# Interface mutations in a minibinder against a DUF4363 domain-containing protein

The target was a DUF4363 domain-containing protein from a Pyrinomonadaceae bacterium.

Target sequence: MKKLLLPIALLSCLAFAGCSKDAEIESFITEFETVTQTMTSKIESGDAEGAKKVFDEKKESLKASWDGIKGARGFQVSEESKKKLMASVTKNVTALSGAVMKGAMKGGNANDMKSLLKEYQDIFKM

Starting binder sequence: EEEEEEEEEDIFEWYDKKKAKIIKKNSDDLFDDFFDLIEKIRKSKVSPEAKEKVEEKAAEDGAELFKQKMIKDILA

The two are predicted to dock like this:
């Protein structure tokens, strides 16, 4: 009685609250865009060291935010939030990687640019 | 001065071959390999105009490859 009812009730609450991950996705998108666009702008202006500083200051917060949403499944996330996340990632990663590639070619410090982008990518692989 | 055009074609062919090998390998080291390719372009002895054109091509290709990797990681 109480053993069976309690697990079922908990599952129902989790399923009903599944779309609450949409708010966490919105929060991630906001921080992700702020960090990525700031890094991109600094690299485009020739300030690779400043871009690394921004990333280093924000990487733990960004990783924690990603960890909170990366395991979310379909019932926890609306289709709209998924599309918004994908659009944001597509746009901002393209801009950042483009800036990094050009910076590596023009600034001549390809190892620092490579390391920065690899650390950035590693947030999302875990 | 006219030799610049021949070097342009050689570096584009060389670049396309190297890019194709990196893509075919499709390893977790793909981005490391691509950055090594970028460094070789930057150190090449071709004309500044040829170098700039190959760099623009490489920057666009690298950004696309990285985007595809990121999207795959996010979808997995």

Every structure and every effect on binding described here came from computation rather than experiment.

## The contact faces of binder helices 2 and 3

Round 1 introduced K67G+M70W into helix 3, where Lys67 had rested on target Thr90, and Met70 on target Val93, Tyr120, Gln121 and Phe124. The variant underperformed the starting design in predicted binding. Trp70 reached target Phe32 and Val89, but the binder shifted and its Phe66 lost target Ser97 and Leu117. Either the bulky indole or the flexible glycine may have disturbed the fit.

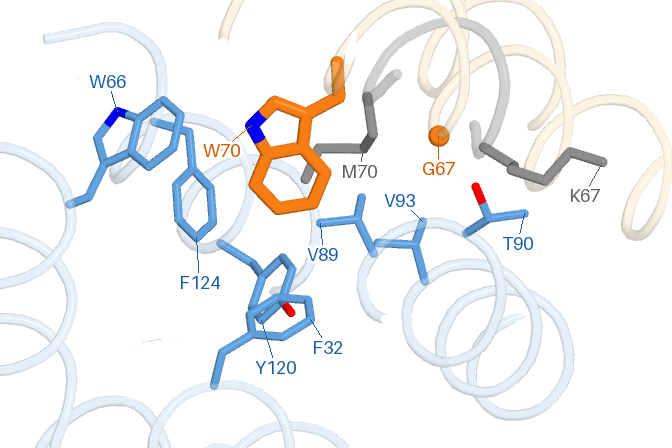
K67G+M70W near target Thr90, Val93 and Phe124, with old side chains gray, new ones orange and target residues blue. Here and below, any dashes link polar atoms that lie close in one sampled model; the discussion ignores those that don't recur across predictions.

Round 2 made F31L+F34H+R42F in helix 2. Phe31 had touched target Met101 and Leu117, Arg42 had touched target Met105, and Phe34 had no consistent partner. No net effect on binding was predicted, and the mutations were dropped. Leu31 retained Leu117, while His34 and Phe42 only grazed the target.

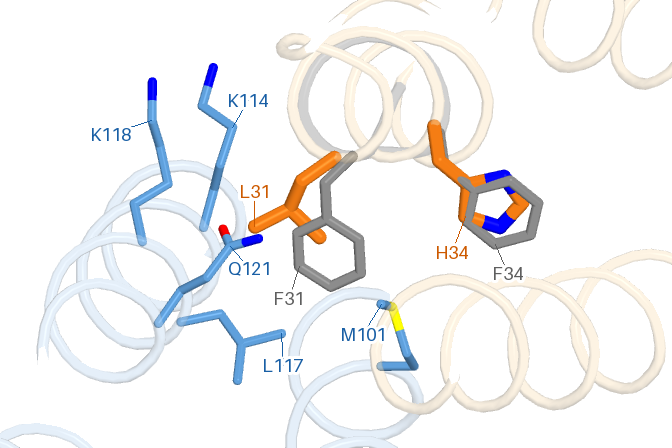
F31L+F34H beside target Met101 and Leu117.

Round 3 tested F35M+K67R+L75V. Phe35 had lain against target Met101, Met113, Lys114 and Leu117, with Lys67 on target Thr90 and Leu75 on target Met86. This binder was predicted to bind more loosely than the starting design. It could not be placed reliably on the target, so no contacts were available to explain the loss.

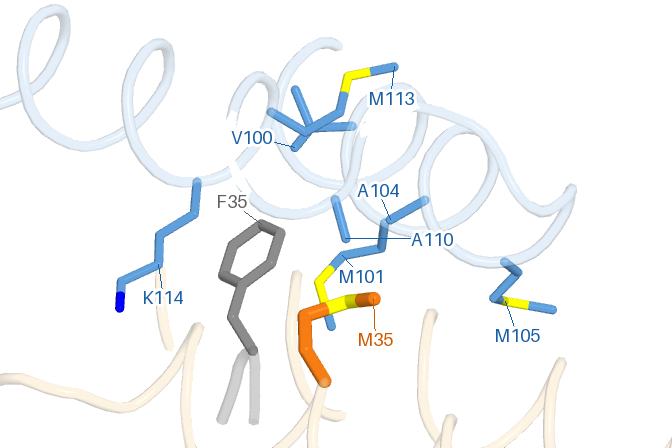
F35M with target Met101, Met113 and Lys114.

In round 4, A63G removed a methyl group that had rested on target Ser97. Modelled binding paralleled that of the starting design, which remained the current lead. The Gly63 backbone hydrogen-bonded to Ser97, perhaps offsetting the lost packing.

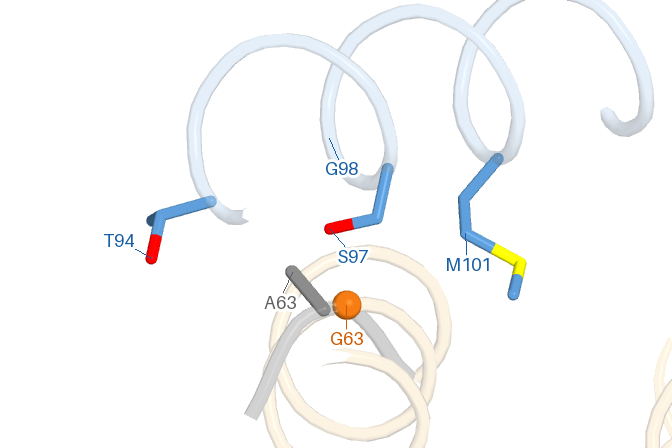
A63G opposite target Ser97 and Gly98.

Round 5 applied F35M+R42Q, replacing the ring between target Met101 and Leu117 and the arginine on target Met105. Predicted binding was impaired. Met35 reached only target Met101 and Ala104, Gln42 scarcely met Met105, and binder Asp32 lost its salt bridge to target Lys118. A flexible methionine probably covered this patch less well than a broad ring, although its effect was not isolated.

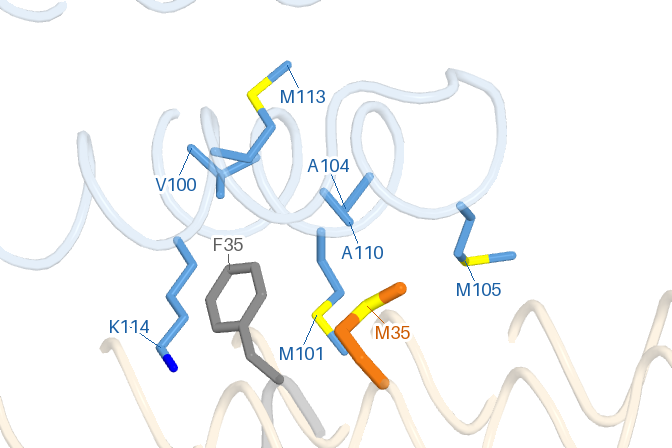
F35M with target Met101, Ala104 and Met113.

## The salt bridge and the length of helix 3

Round 6 used D32W to replace the aspartate paired with target Lys118. The variant was expected to bind more loosely than the current lead, and no dependable bound arrangement emerged. Tryptophan cannot form a salt bridge, so the lost charge was a plausible cause, possibly compounded by bulk.

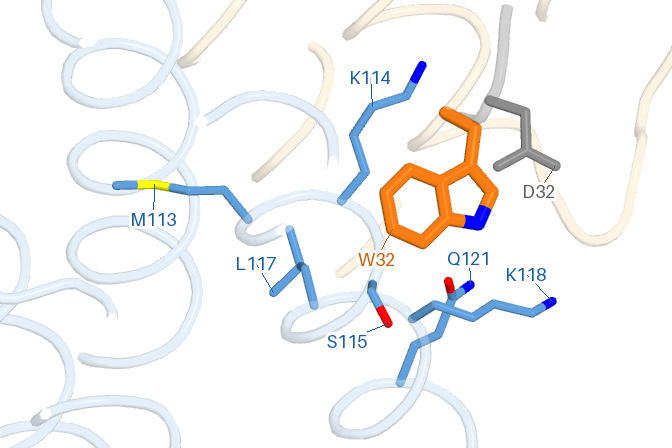
D32W near target Lys114 and Lys118.

Round 7 combined A63F+F66Y. Both original residues had touched target Ser97, and Phe66 also met target Val93, Leu117, Tyr120 and Gln121. Computed binding fell short of the current lead, with the binder's placement left uncertain. A phenyl ring may not have fitted the close approach at position 63, but this round could not separate the mutations.

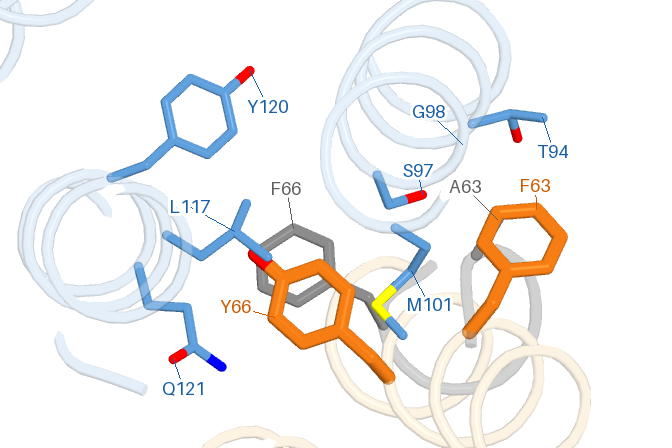
A63F+F66Y near target Ser97, Gly98 and Leu117.

Round 8 changed only the lysine lying on target Thr90, through K67I. A large impairment of binding was predicted, and the model gave no reliable complex. The site may suit a long, flexible, charged side chain better than a branched hydrophobic one, though no contacts could confirm this.

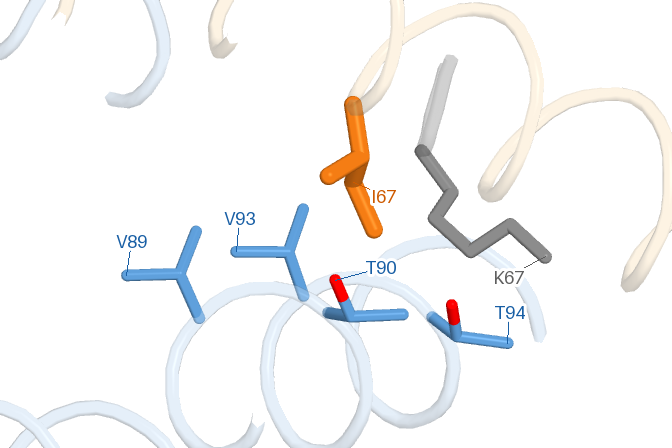
K67I beside target Thr90 and Val93.

Round 9 introduced E55L+A59G+I71L. Glu55 had contacted target Met105, Ala59 had contacted target Lys102, and Ile71 had brushed target Thr90. The variant was predicted to bind much like the current lead and was not kept. Leu55 held Met105 and Leu71 met target Val89, while Gly59 made only faint contact and binder Phe31 lost target Met101. Gains and losses may have cancelled.

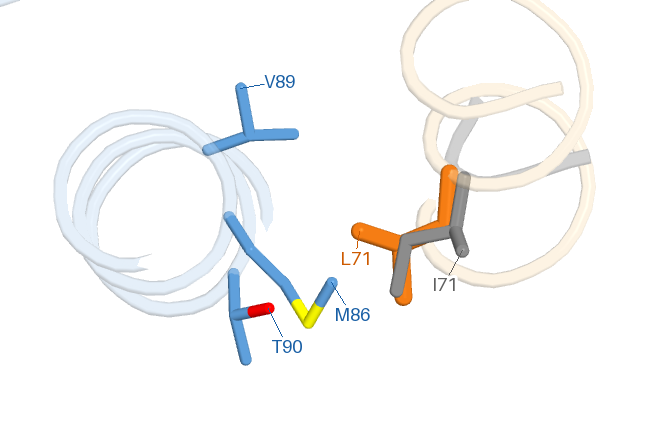
I71L with target Met86, Val89 and Thr90.

Round 10 made A63S+L75F, at residues that had rested on target Ser97 and Met86, respectively. The variant outperformed the current lead in predicted binding and replaced it. Ser63 hydrogen-bonded to target Ser97 and the Gly98 backbone, and Phe75 spread across target Leu85, Met86 and Val89, although binder Ile74 lost Val89. The small hydroxyl in a polar spot, the wider hydrophobic coverage, or both could have helped.

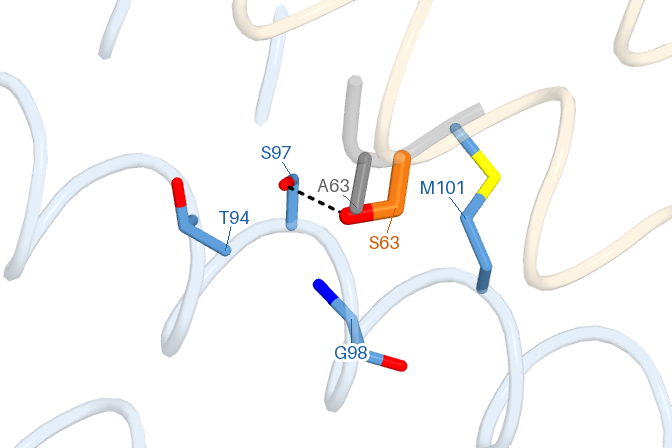
A63S facing target Thr94, Ser97 and Gly98.

## Around target Lys114, Lys118 and Gln121

Round 11 tested D32M+I71T. In the current lead, Asp32 formed salt bridges with target Lys114 and Lys118, and Ile71 lay on target Thr90. The predicted consequence was weaker binding. Met32 lay against both lysines without balancing their charge, and Thr71 met target Met86. Together with D32W, this suggested that the negative charge at position 32 mattered.

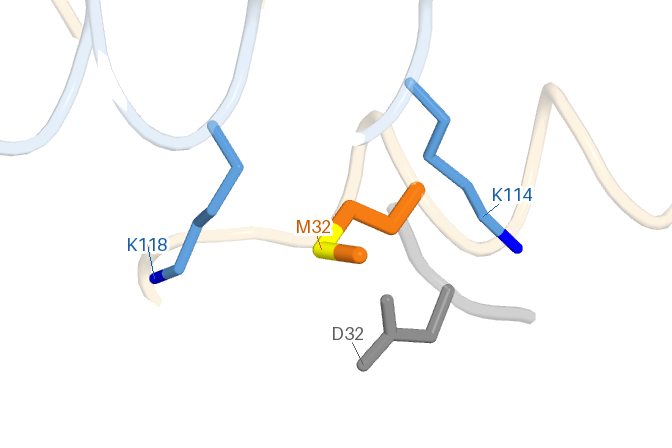
D32M with target Lys114 and Lys118.

In round 12, K69M replaced a lysine that had only brushed target Gln121. This binder was predicted to bind more tightly and became the current lead. Met69 itself still made little contact, but binder Asp73 gained a hydrogen bond to Gln121, and binder Phe31 and Ile74 picked up target Lys114 and Val89, respectively. The benefit appeared indirect, perhaps from removing a positive charge near a lysine-rich target helix.

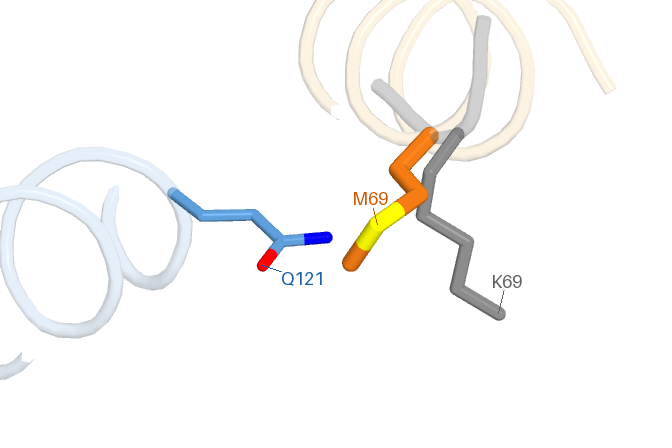
K69M beside target Gln121.

Round 13 applied F31I to a ring that touched target Met101, Lys114, Leu117 and Lys118. Predicted binding matched the current lead, and Phe31 stayed. Ile31 kept only Lys118, suggesting that the ring's other contacts added little.

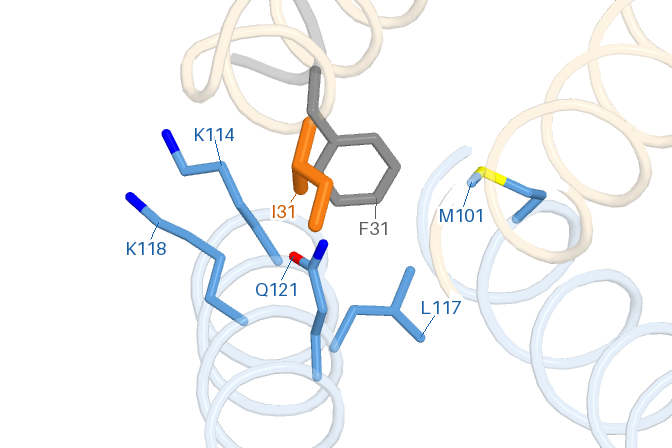
F31I near target Met101, Leu117 and Lys118.

Round 14 combined I38L+F66Y. Ile38 had touched target Met105, while Phe66 sat among target Val93, Ser97, Leu117, Tyr120 and Gln121. Computed binding was enhanced, and both mutations were carried forward. Leu38 spanned target Met101 and Met105, and Tyr66 preserved the ring's contacts while hydrogen-bonding to the backbone of Leu117 and Gln121. Either could have supplied the gain, and the tolerance of tyrosine made A63F the likelier problem in round 7.

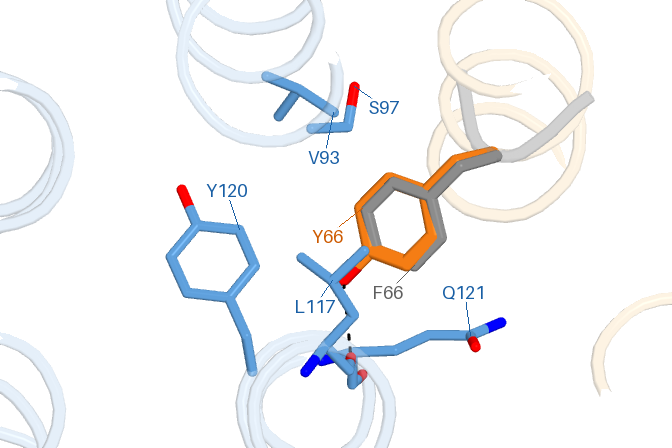
F66Y among target Val93, Leu117 and Gln121.

Round 15 made E3P+F31I. Glu3 lay in a loop without lasting target contact, and Phe31 touched target Lys114, Leu117 and Lys118. The variant was expected to bind about as well as the current lead and was set aside. Pro3 found no partner, and Ile31 kept both lysines, so losing Leu117 seemed to cost little.

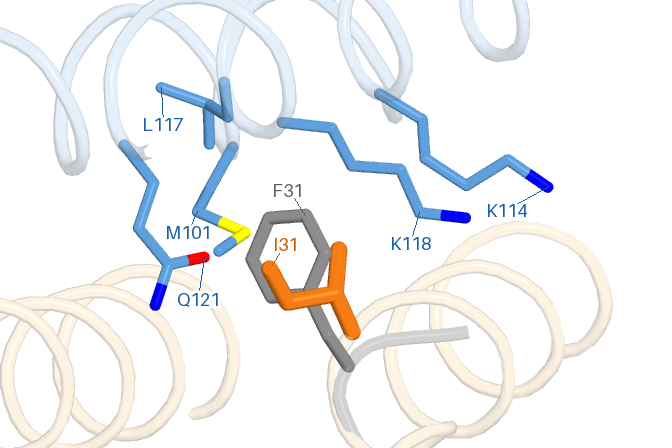
F31I beside target Lys114, Leu117 and Lys118.

## The target's Met101 and Met105 patch and its surroundings

Round 16 introduced G62I+I71V, where Gly62 had grazed target Met101 and Ile71 now rested on target Met86. The variant greatly underperformed the current lead in predicted binding. Ile62 pressed against Met101 and Val71 kept Met86, but binder Phe35 lost target Ala104 and Leu117, and binder Ile41 lost target Met105. Added bulk at position 62 may have wedged helix 2 away, although a cost from V71 could not be excluded.

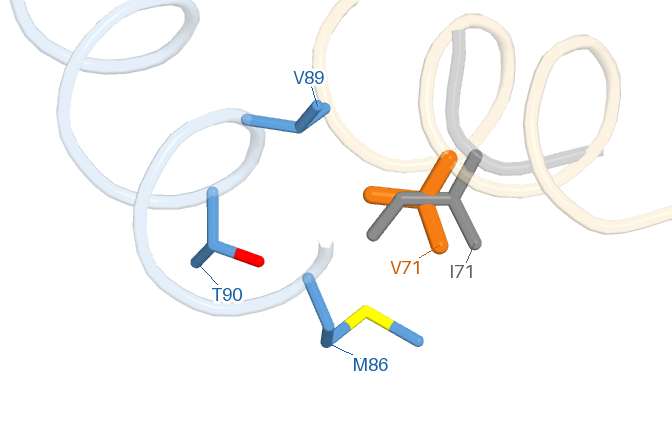
I71V near target Met86, Val89 and Thr90.

Round 17 tested S27P+R42E+D73A. Ser27 had no regular partner, Arg42 touched target Met105 and Gly108, and Asp73 hydrogen-bonded to target Gln121 and touched target Lys125. Stronger binding was predicted, making this the current lead. Pro27 stayed out of steady contact, Glu42 retained Met105, and binder Ala73 and Met70 both gained target Met126, although binder Glu55 lost a salt bridge to target Lys106. The new nonpolar packing, or a glutamate better suited to the lysine-rich target, might explain the gain.

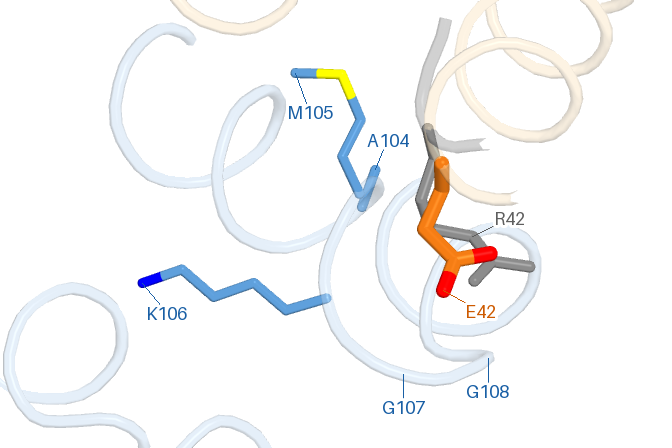
R42E beside target Met105, Lys106 and Gly108.

Round 18 applied F35H+Y66H. Phe35 had covered target Met101, Ala104, Met113, Lys114 and Leu117, and Tyr66 had engaged target Val93, Ser97 and Leu117. This binder was predicted to bind far more loosely than the current lead. His35 touched only target Ala110, while His66 hydrogen-bonded to target Ser97 and Gln121 but lost Val93. The smaller, more polar rings apparently could not replace the hydrophobic packing, though their separate effects were unknown.

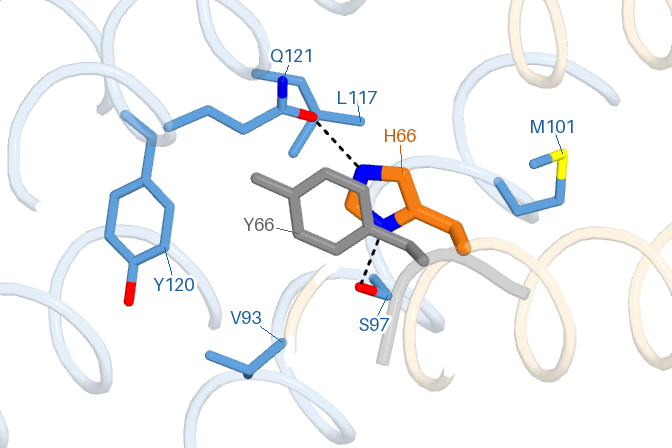
Y66H among target Val93, Ser97 and Gln121.

Round 19 returned to F31I, with Phe31 still on target Lys114, Leu117 and Lys118. Modelled binding paralleled that of the current lead, which was retained. Ile31 held both lysines, again implying that this position did not require a ring.

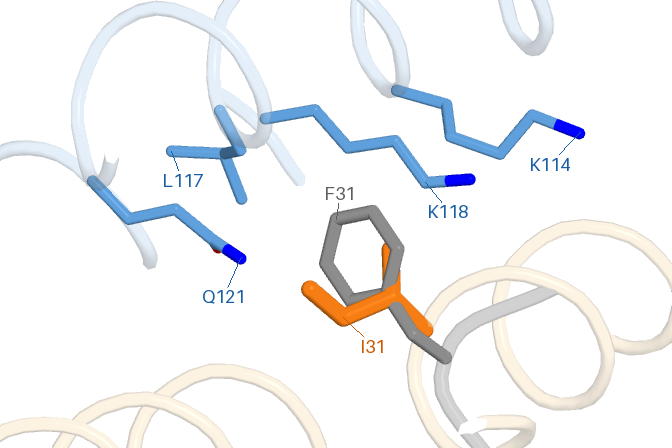
F31I with target Lys114, Lys118 and Gln121.

## The whole interface

The best design came from round 17 and carried S27P+I38L+R42E+A63S+F66Y+K69M+D73A+L75F. Its predicted binding was far better than that of the starting design, and its interface was modelled with confidence.

Final binder sequence: EEEEEEEEEDIFEWYDKKKAKIIKKNPDDLFDDFFDLLEKIEKSKVSPEAKEKVEEKAAEDGSELYKQMMIKAIFA

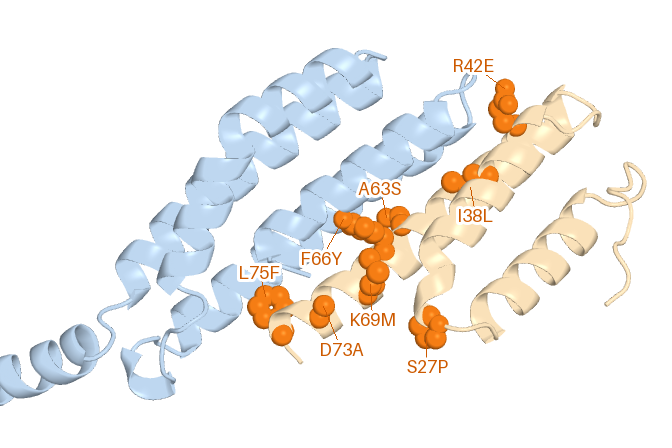
The final complex, with the target pale blue, the binder pale orange and side chains that differ from the start as orange spheres.

The predictions favored a largely hydrophobic face across two binder helices, supported by a few polar contacts. On helix 2, this meant phenylalanine at position 35 against target Met101, Met113 and Leu117, aliphatic residues at 38 and 41 around target Met105, and aspartate at 32 paired with target Lys114 and Lys118. Position 31 accepted smaller hydrophobic residues.

On helix 3, they favored a small residue at 63, with serine able to bond to target Ser97, and a large ring at 66, with tyrosine able to reach the target Leu117 backbone. Methionine was preferred to lysine at 69. Nonpolar residues at 70, 71, 73, 74 and 75 covered the target surface formed by Leu85, Met86, Val89, Val93, Phe124 and Met126.

The clearest changes to avoid were isoleucine at 67 and tryptophan at 32, each unfavorable alone. The predictions also disfavored designs with methionine at 32, methionine or histidine at 35, histidine at 66, glycine or arginine at 67, or much bulkier residues at 62, 63 or 70, although these were tested only alongside other mutations.